A minibinder against the transcriptional regulator TrmB

The starting design was a helical minibinder of 92 residues, set against a helical surface of the transcriptional regulator TrmB from Nitrosopumilus. All structures and outcomes described here were predicted by a model, and none was measured experimentally.

Target sequence: MTSVGVQETIGSEYDSISNSIKLILKKFGTTENEFKVYRHLIKNGPQHANKVGKELKIYRTETYRLLKSLQQKGMVNIIFDKPSKFAAIDYAKALDHLINTQISRLNELRLVRDSLLK

Starting binder: MSEELRNLFEAIILTMALAAHEMNRRGSEEARRRFEYYASILREYATPEELREAAREVKKVFPGISERDLLEVARAVGIEDPERVAREIMGE

Predicted starting complex, target first:
């Protein structure tokens, strides 16, 4: 696995789809600053939190908060190193993760729909 | 349809369109499997009306979506007259 492979899979169409991905991710609760960090990691590959904060001009504590939030949302992984690096999960896999956390909603919707059709 | 349900179907349709694009450009087996998996979910859980509503929202957030990719999604989810539906969404 190379860190560049994630960018290559989507990178050639990155600018044309970037805003579209942002809008969908915001509907799932991704904030503007979270997406800014996520897009930065997509473009630049894995980075230490300190470098992310410096390059985006975001304070250190806020940078760690954003990265942890992205990790909890399945949009970023930790690469265990000294110090650890944060790597973006590519757009397609990130959407997969977000969708799958909502899979129980599909079962709920089926039950409602079945009830309406009777 | 709830906003949460609409957001979920929109995300699935966008993911399918991205997979269709990758299938057509690269012949990706992984993209094909993801496309088919999500198609089966929409066929089981979404009504035609819900699919049309969600697809219109996808067109708004992804104006660059191709009619070809949208048509592939429409065919895969089993919507009636998918060519007409794709053209109507592309026109609006």

The binder's first helix supplied much of the interface, laying L8, A11, I12 and L18 along a hydrophobic stretch that included target I17, F28, I99 and L106. Binder Y38 and Y45 joined from the second helix, while V61 at the end of the third helix and F62 in the following loop rested near target S20. Around these contacts, binder E4, E10, R34 and E44 formed salt bridges with target R105, K27, D96 and R110, respectively. Each round mutated the best design so far, called the reference.

Round 1 combined E44I and F62Y, which, according to the model, likely had little effect on binding. Isoleucine gave up the salt bridge to target R110, and tyrosine lay against target I17 and S20 as phenylalanine had. The bridge appeared dispensable, and the starting design remained the reference.

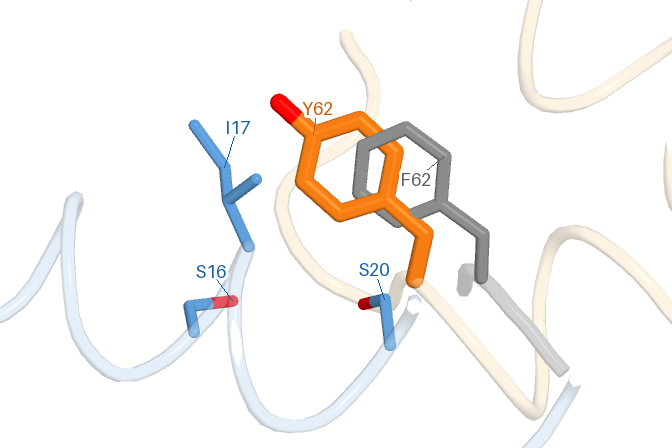
F62Y beside target S16, I17 and S20, with the old side chain gray, the new one orange and target residues blue. These views use one predicted model apiece and draw its polar contacts as dashes; the text counts only contacts that most of the models share.

Following A11Y and A46L in round 2, the target was predicted to be bound far more weakly than by the reference. Binder A11 had nestled against target F28 and I99, whereas A46 lay in a loop without lasting contact. The variant could not be placed reliably, so crowding by the rigid tyrosine ring was only a plausible explanation.

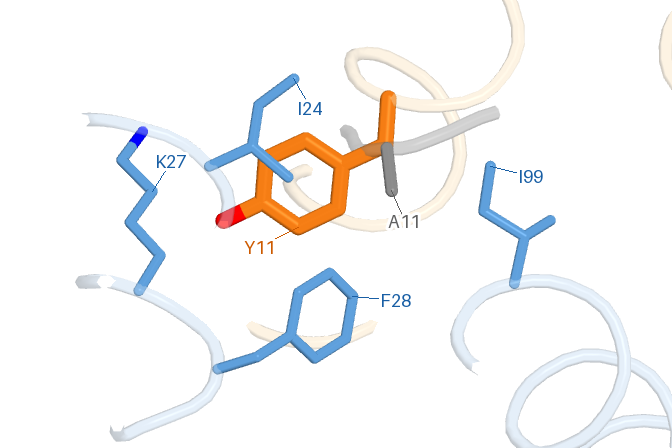
A11Y with target I24, K27, F28 and I99.

In round 3, the N7D and E10Q variant's computed affinity declined relative to the reference. Aspartate 7 added a salt bridge to target K27, which asparagine had merely leaned on, but glutamine 10 lost its bridge and only grazed target I24 and K27. Moving the charge one turn along the helix apparently did not make up for its loss at position 10.

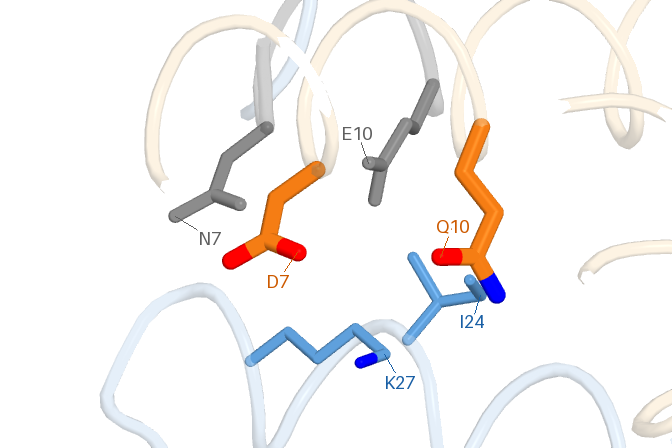
N7D and E10Q near target I24 and K27.

Introducing E10K and Y38K in round 4 was expected to lower binding sharply. Lysine 10 could no longer pair with target K27. Lysine 38 kept contact with target I99 and replaced tyrosine's hydrogen bond to target D96 with a salt bridge. Either the charge reversal or the missing ring could have outweighed that new pairing.

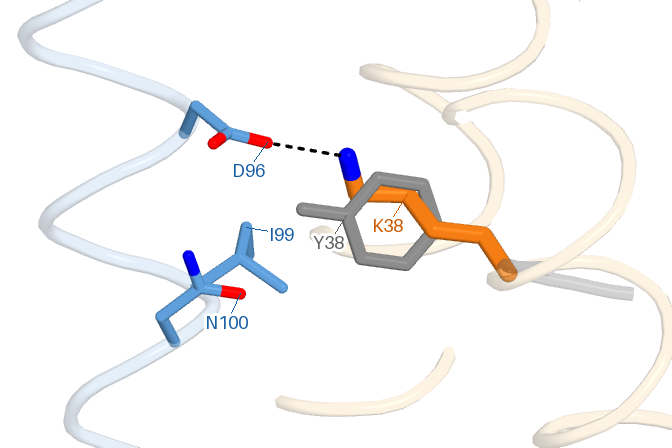
Y38K with target D96, I99 and N100.

Round 5 brought E44Q and Y45D, which the model suggested left binding about the same. The salt bridge to target R110 passed from position 44 to 45, at the expense of tyrosine's packing against target L106 and R110. This edge seemed to accept either arrangement, and the reference was kept.

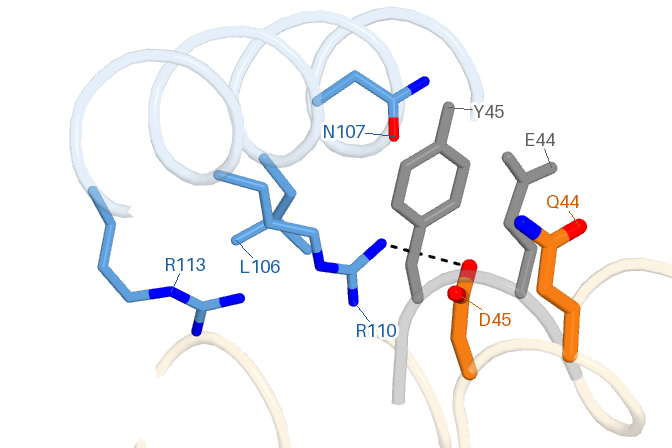
Y45D and E44Q with target L106, N107, R110 and R113.

After E10W and I12F in round 6, the target was predicted to be held far less well. In the reference, binder E10 paired with target K27 and binder I12 touched target I99. No dependable arrangement emerged for the variant, leaving lost charge and added aromatic bulk as inseparable possibilities.

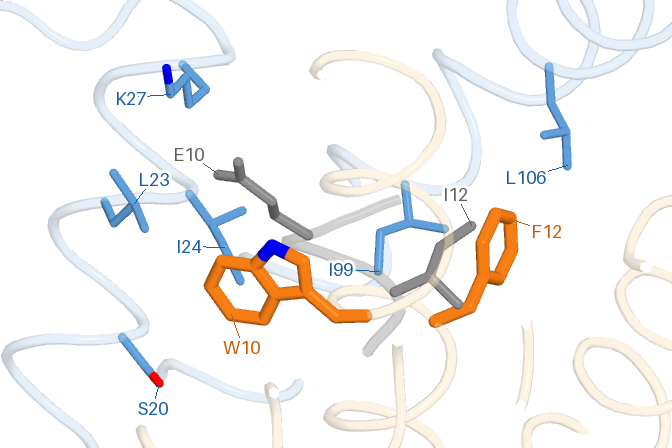
E10W and I12F with target residues including I24, K27, I99 and L106.

In round 7, the I12Y and A46I variant's modelled affinity fell far below that of the reference. Its position on the target was again uncertain. Because binder A46 had made no stable contact, a poor fit of tyrosine against target I99 was the more direct explanation, although the loop mutation could also have mattered.

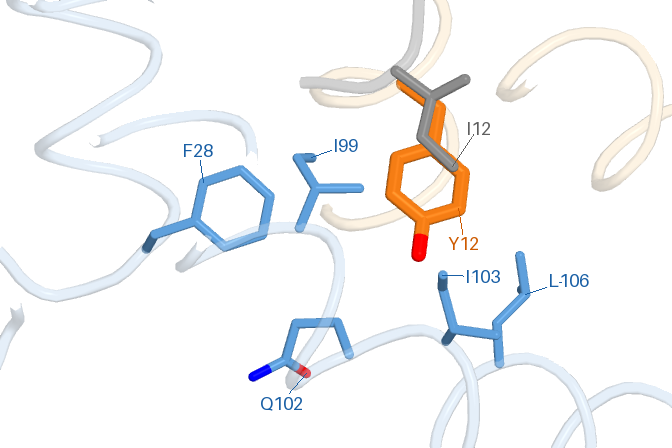
I12Y with target F28, I99, Q102, I103 and L106.

Introducing N7D and V61I in round 8 was predicted to raise binding. Aspartate 7 formed a salt bridge with target K27 and reached target F28, this time with binder E10 retained. Isoleucine 61 preserved valine's backbone hydrogen bond to target S20 and its packing on target L23 and I24, while binder L14 settled against target I17, S20 and I21. A second acid beside the lysine and a slightly larger hydrophobe could each have helped. Both mutations entered the reference.

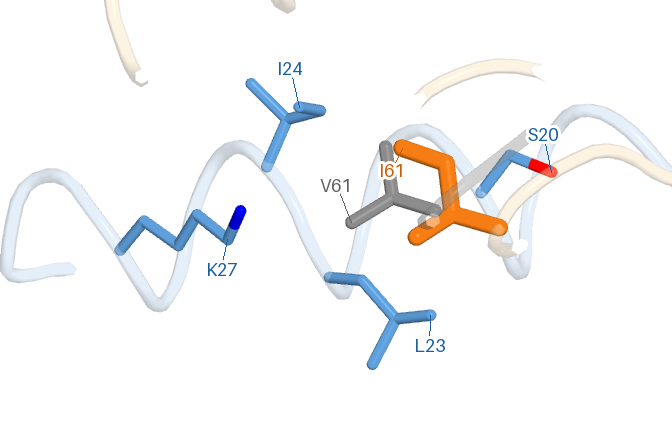
V61I with target S20, L23, I24 and K27.

Round 9 tested H21I alone, which by the model's account likely made little difference to binding. Histidine had rested on target E13 and Y14, whereas isoleucine only brushed E13. Hydrophobic contacts elsewhere were both gained and lost, perhaps cancelling out, and the reference stood.

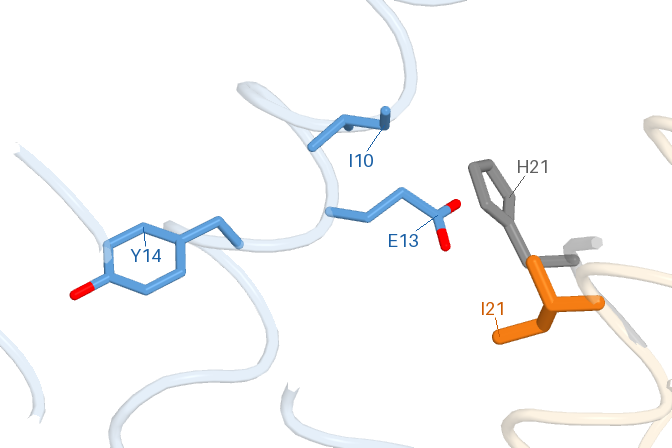
H21I near target I10, E13 and Y14.

Following A11F and S66M in round 10, the target was expected to be bound much more weakly. Binder A11 had touched target I99, and the backbone of S66, in a loop, had made a hydrogen bond to target Y14. The variant had no trustworthy bound structure. The result echoed that with tyrosine at position 11, though neither ring was tested alone.

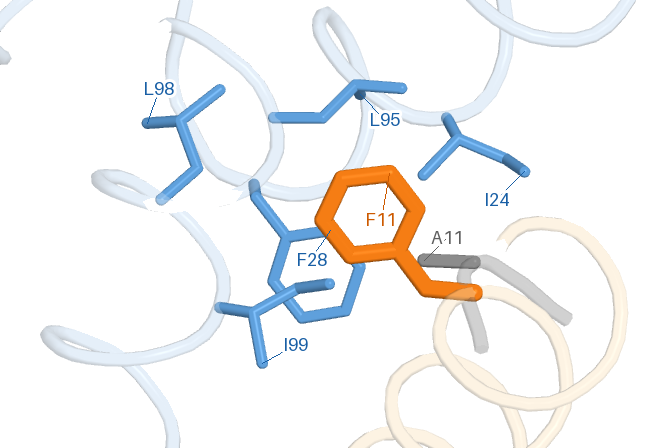
A11F with target I24, F28, L95, L98 and I99.

In round 11, the I12K variant's affinity dropped steeply in silico. Isoleucine had packed against target I99, and with lysine the complex could not be modelled with confidence. The likely cause was the cost of placing a charge in a hydrophobic contact.

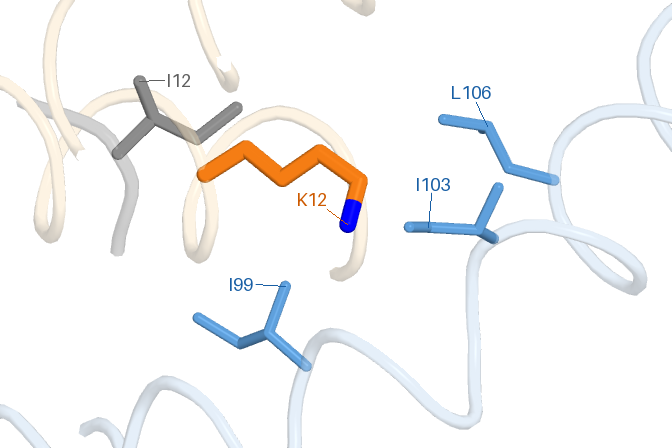
I12K with target I99, I103 and L106.

Introducing A11L in round 12 was predicted to strengthen binding. Where alanine had touched only target I99, leucine reached target I24, F28, L98 and I99. Binder Y45 also gained a hydrogen bond to target R110, while binder L8 and L14 lost some packing. A flexible aliphatic side chain apparently filled a hollow that alanine left partly empty and that rings may have overfilled. This variant became the reference.

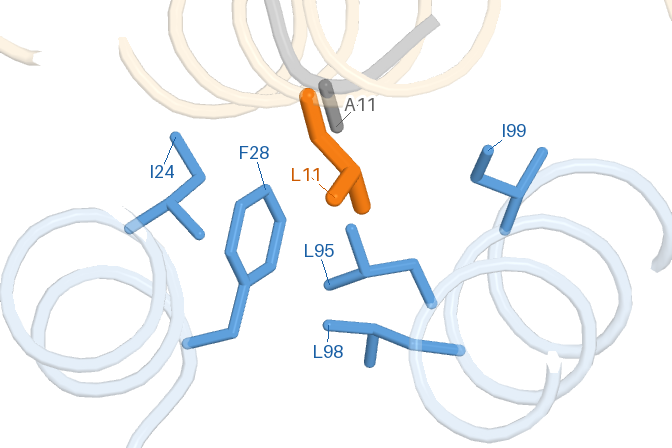
A11L with target I24, F28, L95, L98 and I99.

Round 13 paired D7E with P63M, which the model indicated likely weakened binding greatly. The longer glutamate still lay against target K27 and F28 but lost the salt bridge. Methionine skimmed target S16 and S20, where proline had made no lasting contact. A misplaced carboxylate or a loop loosened by the loss of proline could have been responsible.

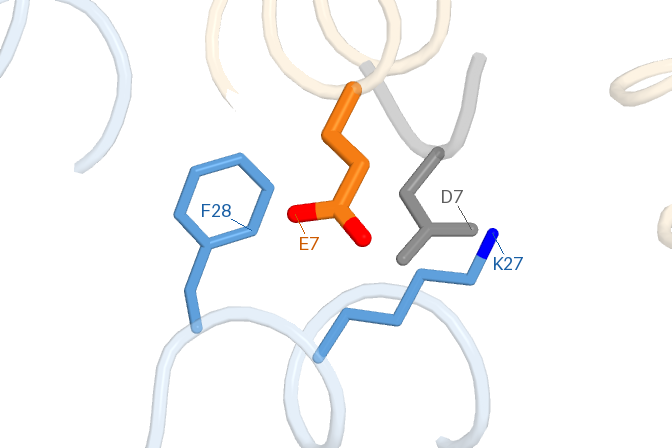
D7E beside target K27 and F28.

Following H21I and G64A in round 14, the target was predicted to be bound better than by the reference. Position 21 exchanged a faint contact with target T9 for faint ones with E13 and I17, and alanine 64 just reached target S16. Binder E10, L14 and L18 gained packing on target I24, S20 and I21, respectively, although hydrogen bonds from binder Y45 and I61 disappeared. The direct contacts explained little. Since H21I had been neutral in an earlier background, alanine may have steadied the loop, or the two may have acted together. Both were carried forward.

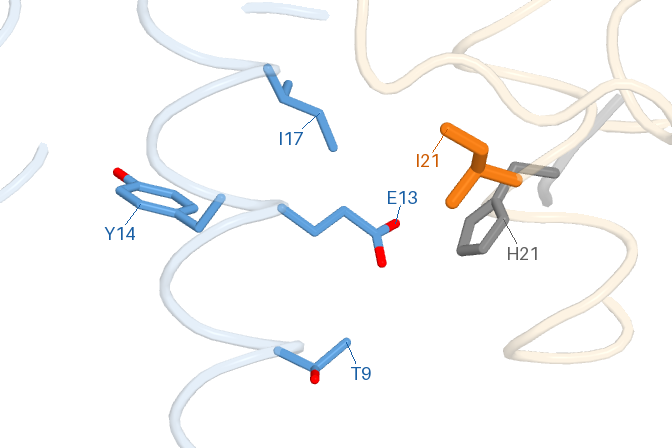
H21I with target T9, E13, Y14 and I17.

In round 15, the L14F and L18Y variant's computed affinity was on par with the reference. Both rings kept the leucines' contacts, with phenylalanine adding target I21 and L95 and tyrosine adding target Y91 and A92. Binder L11 and F62 lost packing, however, which may have offset the extra coverage. The leucines stayed.

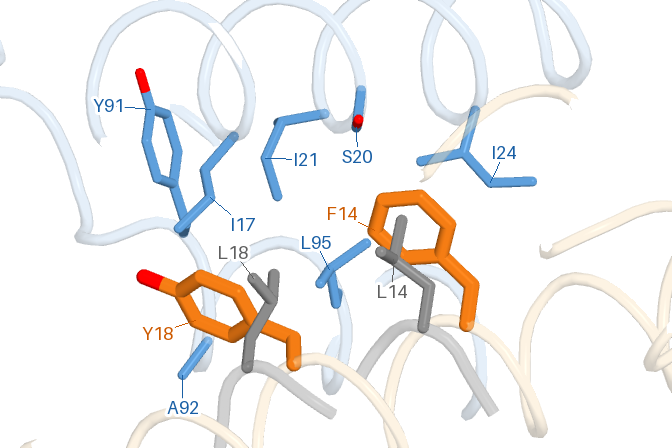
L18Y and L14F with target I17, S20, I21, I24, Y91, A92 and L95.

Introducing E10R in round 16 was expected to reduce binding. Glutamate had lain against target I24 and paired with target K27, whereas arginine put a positive charge beside that lysine. Binder R34 also lost its bridge to target D96, and binder I61 its packing on target L23 and I24. Repulsion in place of attraction was the likely cause, and the mutation was dropped.

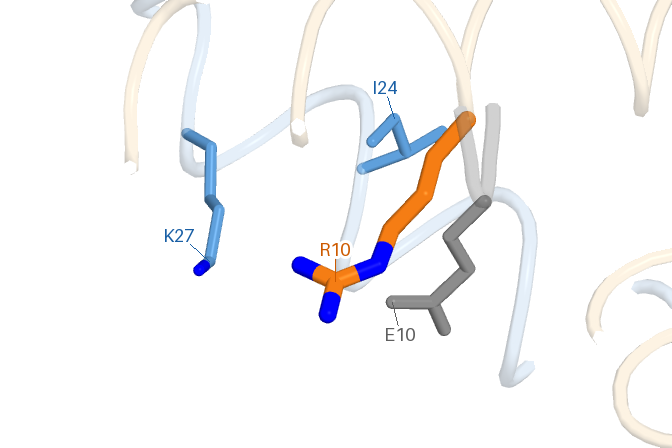
E10R near target I24 and K27.

The best design was therefore that of round 14, carrying N7D, A11L, H21I, V61I and G64A. It had a confidently modelled interface and was predicted to bind far better than the starting design.

Final binder: MSEELRDLFELIILTMALAAIEMNRRGSEEARRRFEYYASILREYATPEELREAAREVKKIFPAISERDLLEVARAVGIEDPERVAREIMGE

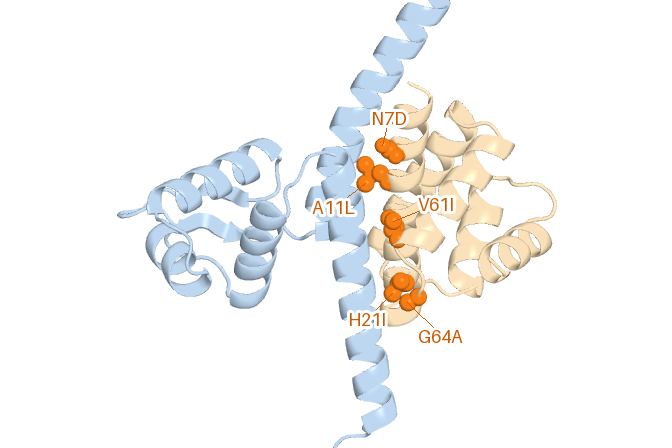
The final complex, with the target pale blue, the binder pale orange and side chains that differ from the start as orange spheres.

Overall, the predictions favored an aliphatic core on the binder's first helix, with leucine at 11 reaching target I24, F28, L98 and I99, and isoleucine at 12 against target I99. Lysine at 12 and every variant with a ring at either position fared much worse, although the rings always came with another mutation. Positions 14 and 18 accepted either leucines or aromatic residues. Beside target K27, the model preferred aspartate at 7 together with glutamate at 10, and disfavored a positive charge at 10.

Around that core, the favored design retained binder Y38 against target D96 and I99, along with salt bridges from binder E4, R25 and R34 to target R105, E13 and D96. Hydrophobic residues at 61 and 62 covered the surface around target S20, followed by proline and alanine in the loop. Positions 44 and 45, near target R110, appeared more tolerant of change.